Scientist: How does a binder cover exposed aromatic and aliphatic side chains while also accommodating the charged groups scattered among them? That is the problem at this site on the ribosomal silencing factor RsfS from Synergistales. Our binder is a nanobody, numbered sequentially along its chain.

The target is MSKEAQAIVKSLSDKHAEKITVMNLGETTTLADTFILATANSDVHMNTLLETTLDTLEALELPARVEGATSARWRLVDAGNLVIHIFSRQGRDYYGIERIWGDAETFVFDEEMTV

The starting nanobody is QVQLQESGGGLVQAGGSLRLSCAASGTFSFYDLVGWYRQAPGKQREWVAGITSRGSAGYADFVKGRFTISRDNAKNTVFLQMNSLKPEDTAVYYCNRVNSRTLDAGGPWGKGTQVTVSS

Predicted complex (target, then binder):
């Protein structure tokens, strides 16, 4: 897992995101696209997770594009090889993204995980 | 923009089977998630199953192994095989696309295809 992905996971964990999940979508020796999934428990929490993600990407000097910035269900930050998905609990189930990509190499992270 | 059209619905007795088709007007991208959704009268639309460009599939809990989603890449078509149908499966079934990198949706929802399961 790249330094950039580790930094994002840590920043989301520091803001108490639920069920932080890293999914590697690639199958080749080239760099693979990485999805980071996180779940918020409220609209305010979604805003917090979006802000901390953008602040972390800015600190890493990674250009980023936001989709769905005010969505109550699914917000997305596209940072090139790294795409961060912020869901409400309902949004995570409604789109099925985690279940559909079930063949991807997947890691679940919590606050006690040592880097 | 990829356009989707549903077909294959009908009337079937409980325990029966139906195969739904979702024909696309073009090629799906790697990030496109194609899903089947359903809406019964008076209820909210709910996700049933979805499939990736690589054929990886996921299902809602209520499916409990009764439905199988699949795809034919040569025909740009996604299928939902529904077995062991129950009256509570009665709904209009829709397919739709969302791009998991841009959040671009596949346009407006189609007319759907009616599935009616009699007891």
């Amino acid at each position: 897992m790249s330094k950039e992905a580790q930094a994002i996971v840590k920043s989301l964990s520091d803001k108490h995101a639920e069920k932080i999940t890293v999914m590697n979508l690639g199958e080749t020796t080239t760099l693979a696209d990485t999805f980071i999934l996180a779940t918020a428990n409220s609209d305010v929490h979604m805003n917090t997770l979006l802000e901390t993600t953008l602040d972390t990407l800015e600190a890493l000097e990674l250009p980023a594009r936001v989709e769905g910035a005010t969505s109550a269900r699914w917000r997305l930050v596209d940072a090139g090889n790294l795409v961060i998905h912020i869901f409400s609990r309902q949004g995570r189930d409604y789109y099925g993204i985690e279940r559909i990509w079930g063949d991807a190499e997947t890691f679940v992270f919590d606050e006690e995980m040592t880097v | 923009q990829v356009q989707l059209q549903e077909s294959g619905g009908g009337l079937v007795q409980a325990g029966g089977s139906l195969r739904l088709s979702c024909a696309a007007s073009g090629t799906f991208s790697f990030y496109d998630l194609v899903g089947w959704y359903r809406q019964a009268p008076g209820k909210q639309r709910e996700w049933v199953a979805g499939i990736t460009s690589r054929g990886s599939a996921g299902y809602a809990d209520f499916v409990k192994g009764r439905f199988t989603i699949s795809r034919d890449n040569a025909k740009n078509t996604v299928f939902l095989q529904m077995n062991s149908l129950k009256p509570e499966d009665t709904a209009v079934y829709y397919c739709n696309r969302v791009n998991s990198r841009t959040l671009d949706a596949g346009g407006p929802w189609g007319k759907g295809t009616q599935v009616t399961v009699s007891s």

Colleague: Every structure and effect here is computed, and none has experimental confirmation. Each design is compared with the best so far, the working design.

Scientist: Does R101->G, in CDR3, damage binding?

Colleague: It does; predicted binding suffers badly. The arginine forms a salt bridge with the target's D78, hydrogen bonds to the G80 backbone and lies against V83. Glycine offers no side chain for any of this, which probably explains why no reliable pose emerges.

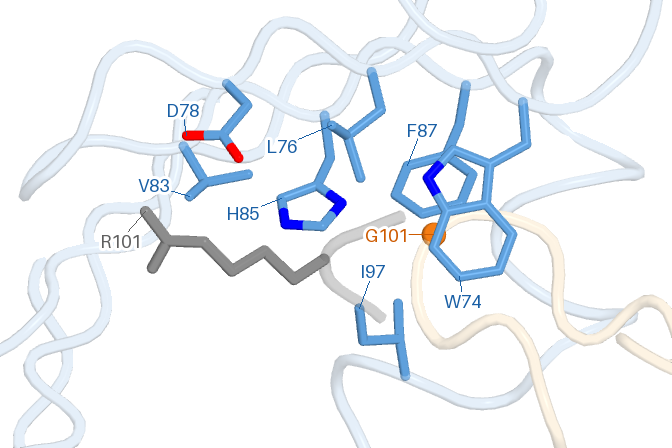
R101->G is overlaid on the earlier pose near target D78 and V83, with the old side chain gray, the new residue orange and the target blue. These views use one predicted model apiece and draw its polar contacts as dashes; the text goes by what most predictions agree on, which may be fewer bonds.

Scientist: Would G58->V, in CDR2, count as affinity maturation?

Colleague: No, it sharply erodes predicted affinity. The glycine only grazes the target's R99 and I100, and with valine the complex becomes uncertain. A branched side chain may crowd that close approach.

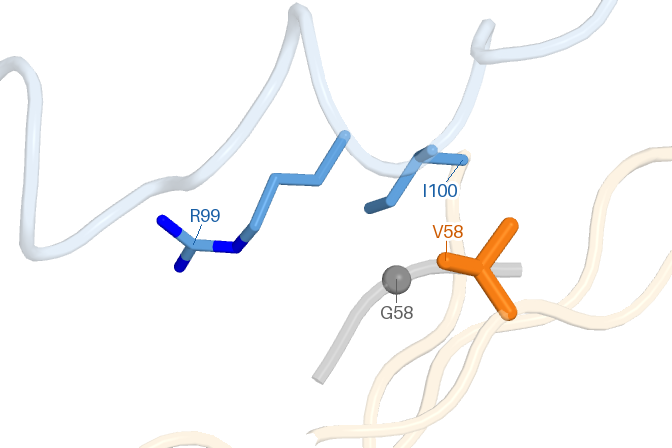
G58->V is shown beside target R99 and I100.

Scientist: After L33->R, in CDR1, does the binder attach better?

Colleague: No, it is predicted to attach far less well. Leucine nestles against the target's helical I97, I100 and W101. Arginine yields no dependable pose, plausibly because burying a charge among those nonpolar groups is costly.

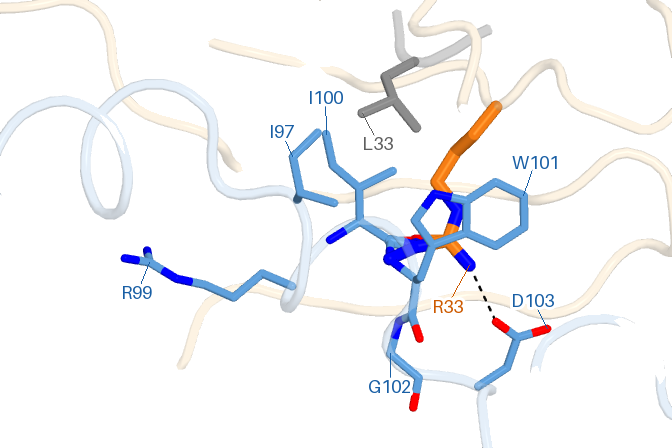
L33->R appears with target I97, I100 and W101.

Scientist: Is S56->R, in CDR2, harmful to binding?

Colleague: It is; modelled binding suffers. Serine hydrogen bonds to the target's I100 backbone and to D103. Arginine could in principle pair with that aspartate, but it has no settled pose, so a short polar group seems to fit better.

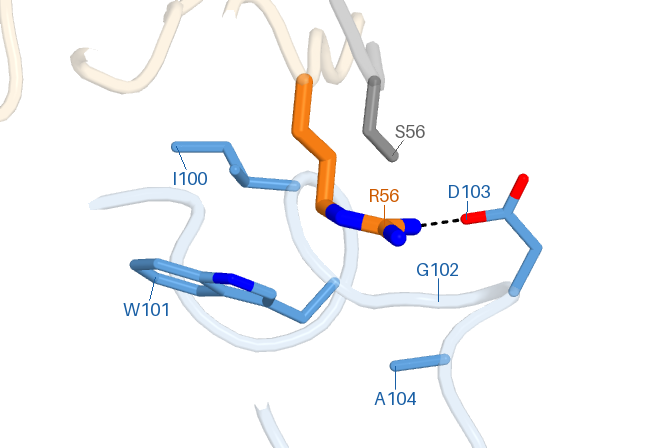
S56->R is drawn near target I100 and D103.

Scientist: Does G58->R mature affinity?

Colleague: No, computed affinity falls. Glycine's light contact with the target's R99 and I100 gives way to an uncertain arrangement. Lack of room would explain both this and valine, and the positive charge near R99 may be a further burden.

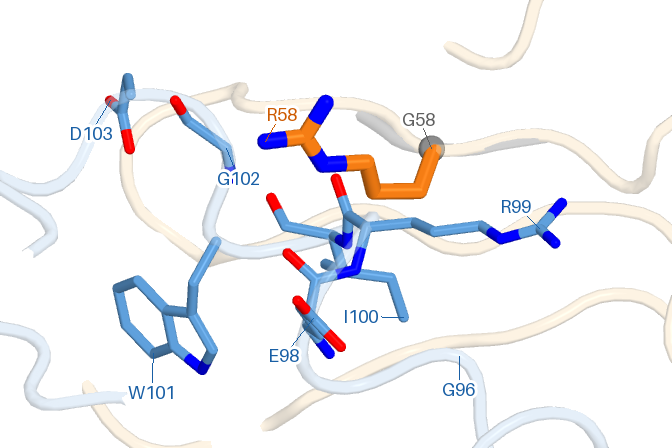
G58->R is overlaid on the earlier pose near target R99 and I100.

Scientist: Does the binder hold on better with G107->E, in CDR3?

Colleague: Yes, it is predicted to attach better, and this becomes the working design. Neither glycine nor glutamate touches the target consistently, so the contacts don't explain the gain.

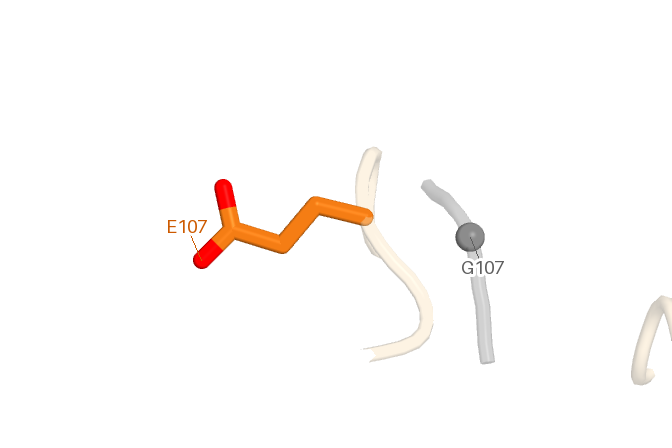
G107->E is shown with no target residue close enough to draw.

Scientist: Does V98->M, also in CDR3, weaken binding?

Colleague: It does; predicted binding suffers greatly. Valine rests on the target's W74, whereas methionine leaves the pose in doubt. It is still nonpolar, so its length or loss of branching may be the trouble.

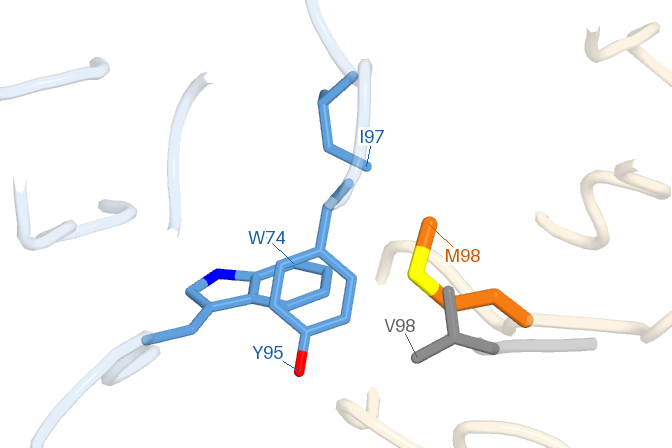
V98->M appears beside target W74, Y95 and I97.

Scientist: Would V98->N be an affinity-maturing change?

Colleague: No, modelled affinity drops steeply, again without a trustworthy pose. Asparagine is nearer valine's size but presents a polar amide to the target's W74. Together, the two designs suggest that this spot needs both compactness and hydrophobicity.

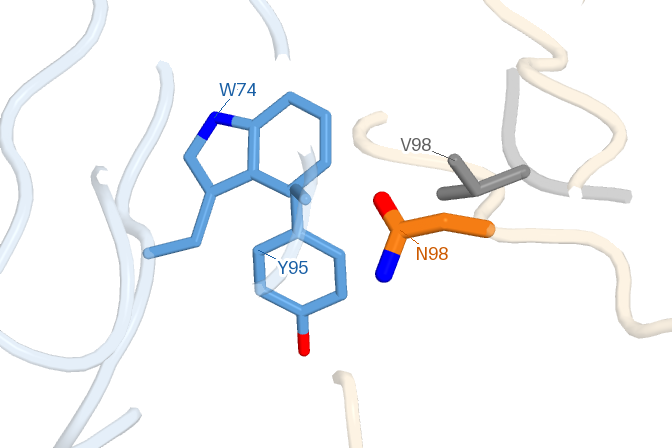
V98->N is drawn with target W74 and Y95.

Scientist: With L103->E, in CDR3, is attachment better than before?

Colleague: No, the prediction is weaker attachment. Leucine lies across the target's strand residues E67, W74, R75 and L76. Glutamate gives no clear pose, perhaps because it brings a negative charge to a largely nonpolar contact beside E67.

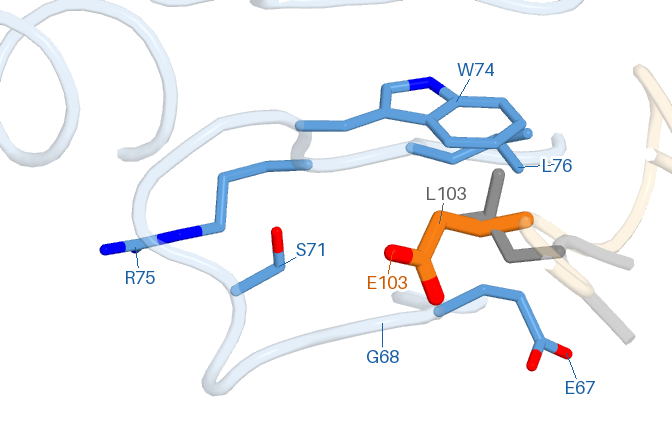
L103->E is shown among target E67, W74, R75 and L76.

Scientist: Does the neighboring mutation T102->V hurt binding?

Colleague: It does; computed binding suffers severely. Threonine just brushes the target's R65, E67 and L76, and valine has no convincing pose. The shapes are similar, so the hydroxyl may matter, though such slight contacts don't explain so large a loss.

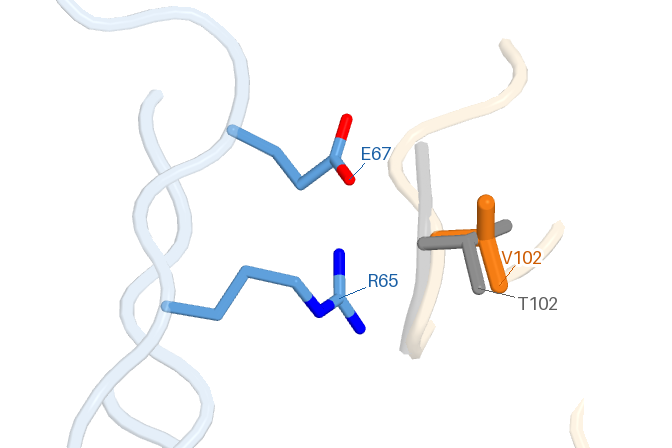
T102->V appears near target R65 and E67.

Scientist: Is G58->L a step toward higher affinity?

Colleague: No, predicted affinity erodes heavily. Where glycine skims the target's R99 and I100, leucine leaves the complex unresolved. Valine, arginine and leucine all lose, suggesting that this position lacks space or needs glycine's backbone freedom.

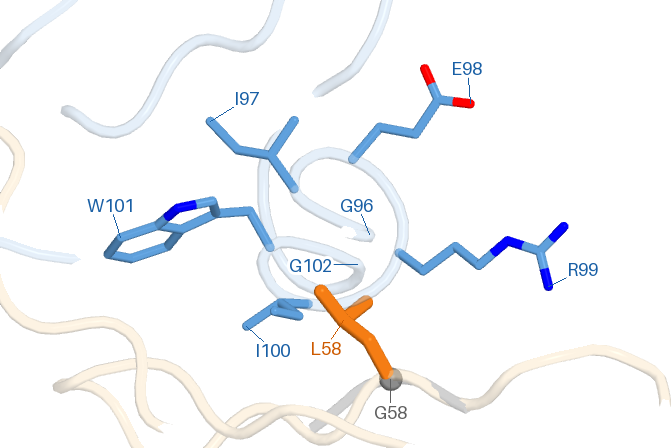
G58->L is overlaid on the earlier pose beside target R99 and I100.

Scientist: After L103->M, does the binder grip the target better?

Colleague: Yes, it attaches better in the prediction, so the mutation joins G107->E in the working design. Methionine keeps the target's E67, W74 and L76, and touches G68 in place of R75. Elsewhere, binder S100 shifts from target W74 to F35, binder R101 gains target V83, and binder F30 loses target T29. A flexible, uncharged chain may follow this strand surface more closely.

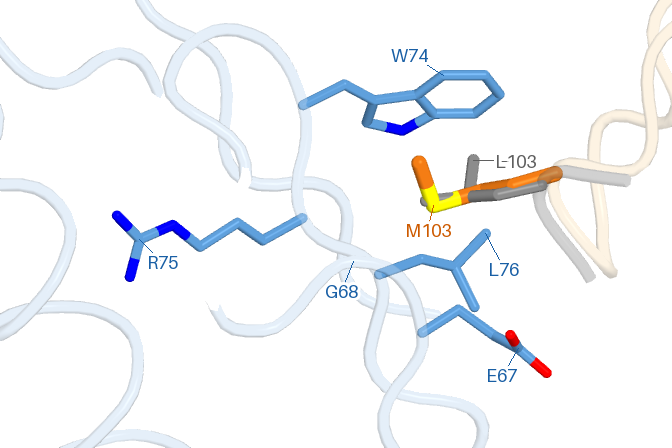
L103->M is drawn against target E67, G68, W74 and L76.

Scientist: Does S56->Y impair binding?

Colleague: It does; predicted binding is much weaker. Tyrosine lies against the target's W101, D103 and A104 but gives up serine's hydrogen bonds to I100 and D103. Binder F30 and Y31 pick up target L31, yet binder F30 and R54 both leave target W101, and R54 loses its salt bridge to D103. The ring appears to disrupt a polar network that added packing cannot replace.

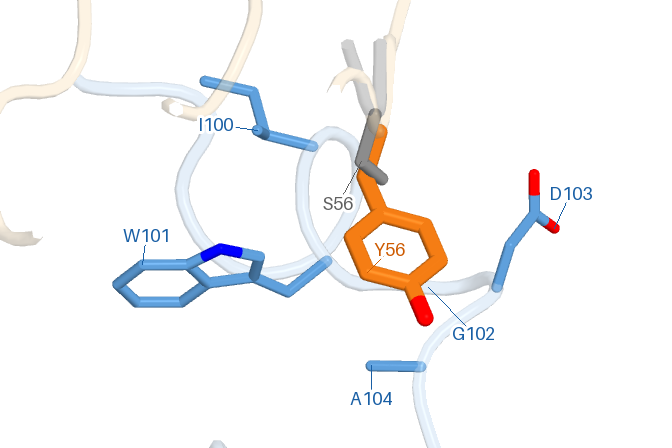
S56->Y is shown with target W101, D103 and A104.

Scientist: Would Y31->L, in CDR1, mature affinity?

Colleague: No, it greatly erodes the expected affinity. In the working design, tyrosine contacts the target's F35 and D33 and hydrogen bonds to the latter. Leucine has no reliable pose, possibly because it lacks both the ring and the hydroxyl.

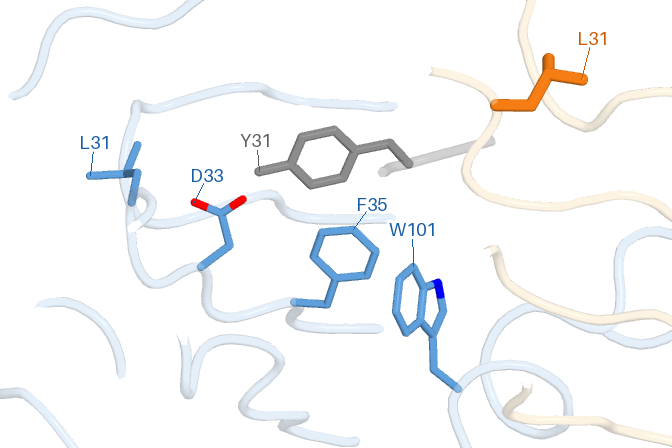
Y31->L is overlaid on the earlier pose near target D33 and F35.

Scientist: Does T52->S, in CDR2, make the binder attach better?

Colleague: Yes, modelled attachment improves, and the working design takes this mutation too. Threonine touches the target's I100 and W101, while serine touches only W101. Dropping a methyl group may ease crowding, although the lost contact alone doesn't account for the gain.

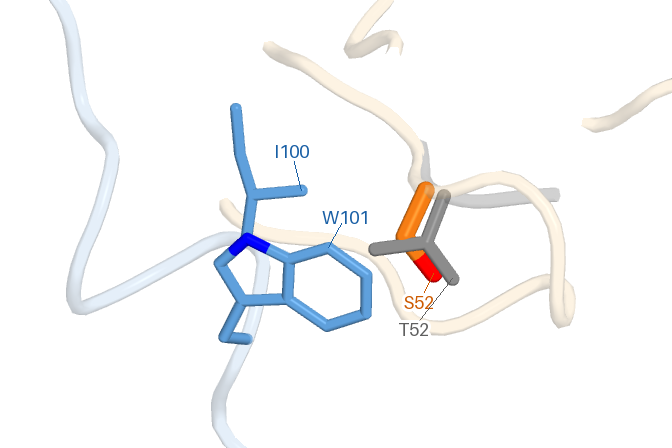
T52->S appears beside target I100 and W101.

Scientist: Does S29->T, in CDR1, damage binding?

Colleague: It doesn't; predicted binding is about the same. Neither residue makes lasting contact with the target, consistent with an added methyl mattering little. The working design keeps serine.

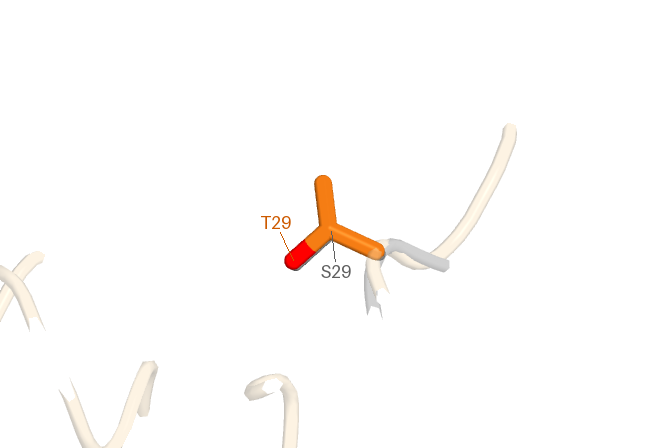
S29->T is shown with no target residue near enough to draw.

Scientist: Would you call A105->E, in CDR3, affinity maturing?

Colleague: Yes, it raises predicted affinity and enters the working design. Alanine has no consistent target contact, but glutamate reaches the target's Y95 and forms a hydrogen bond. Binder V98 now also rests on that tyrosine. A carboxylate is a good acceptor for a phenolic hydroxyl, so this bond may secure the edge of the interface.

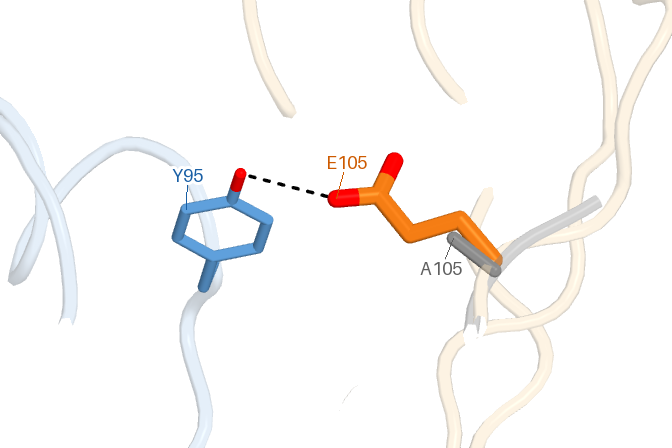
A105->E is drawn with target Y95.

Scientist: After S56->P, is the binder attached more firmly?

Colleague: No, it is predicted to attach much less well. Proline touches only the target's W101, and serine's hydrogen bonds to I100 and D103 disappear. Binder R54 also loses its bond to the target's L25 backbone and its packing on W101 and D103. Arginine, tyrosine and proline all fall short, which points to a need for a small hydrogen bond donor.

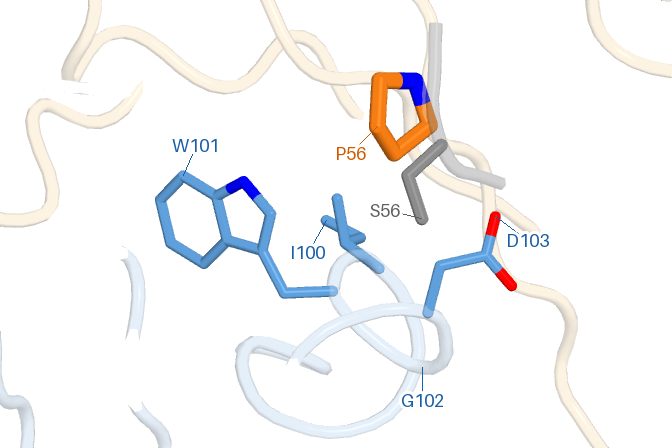
S56->P appears near target I100, W101 and D103.

Scientist: Is L33->F damaging to binding?

Colleague: It is; computed binding suffers greatly. Phenylalanine meets the same target residues as leucine, I97, I100 and W101. Binder R45 gains a hydrogen bond to target Y94, but binder R54 stops packing on target D103 and binder S100 loses its hydrogen bond to target W101. The larger ring may nudge the partners out of register, so hydrophobicity alone seems insufficient.

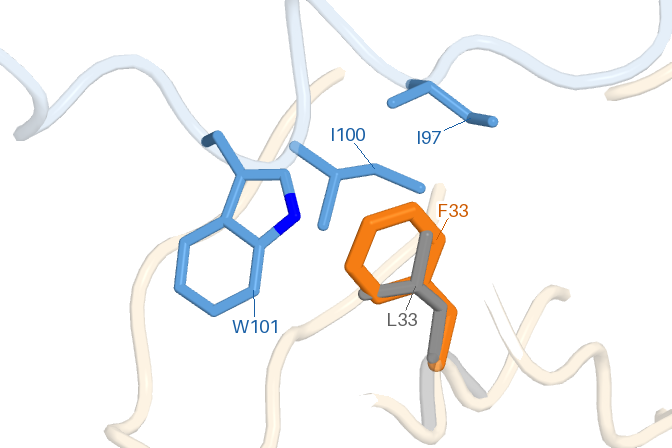
L33->F is shown against target I97, I100 and W101.

Scientist: Which design comes out best overall?

Colleague: The one carrying T52->S, L103->M, A105->E and G107->E. It is predicted to bind far better than the start, and its modelled interface is confident.

Its sequence is QVQLQESGGGLVQAGGSLRLSCAASGTFSFYDLVGWYRQAPGKQREWVAGISSRGSAGYADFVKGRFTISRDNAKNTVFLQMNSLKPEDTAVYYCNRVNSRTMDEGEPWGKGTQVTVSS

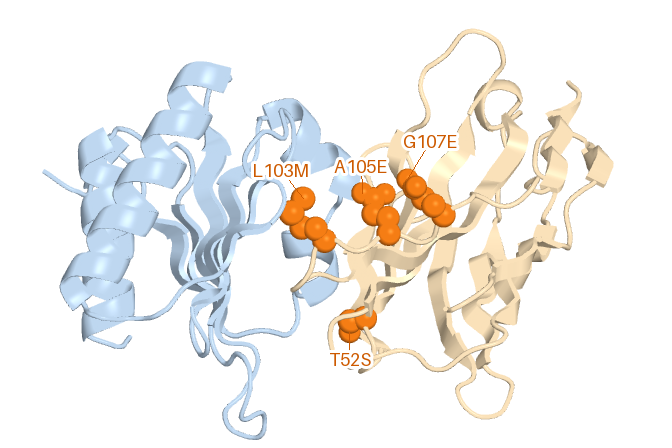
The final complex shows the target in pale blue and the binder in pale orange, with side chains that differ from the start as orange spheres.

Scientist: What does this target want from a binder?

Colleague: The predictions favor closely fitted nonpolar side chains bordered by specific polar contacts. Against the target's helical I97, I100 and W101, they favor leucine at binder position 33, with a small serine at 52 and glycine at 58. At the target's D103, they favor the hydrogen bonds of binder S56 alongside the salt bridge from binder R54. Framework W47 and Y37 also cover the helical surface, and binder D61 pairs with target R99, though R54 and these framework residues are untested.

On the strand side, the favored binder residues are a compact valine at 98 against target W74, a flexible methionine at 103 across target W74 and L76, arginine at 101 for target D78, and tyrosine at 31 beside target F35. Glutamate at binder 105 supplies a partner for target Y95, while glutamate at 107 and threonine at 102 are preferred for reasons the contacts leave open. The predictions argue against charge at binder 33 or 103, a polar group at 98, extra bulk at 33, 56, 58 or 98, and giving up the polar contacts at 56 and 101.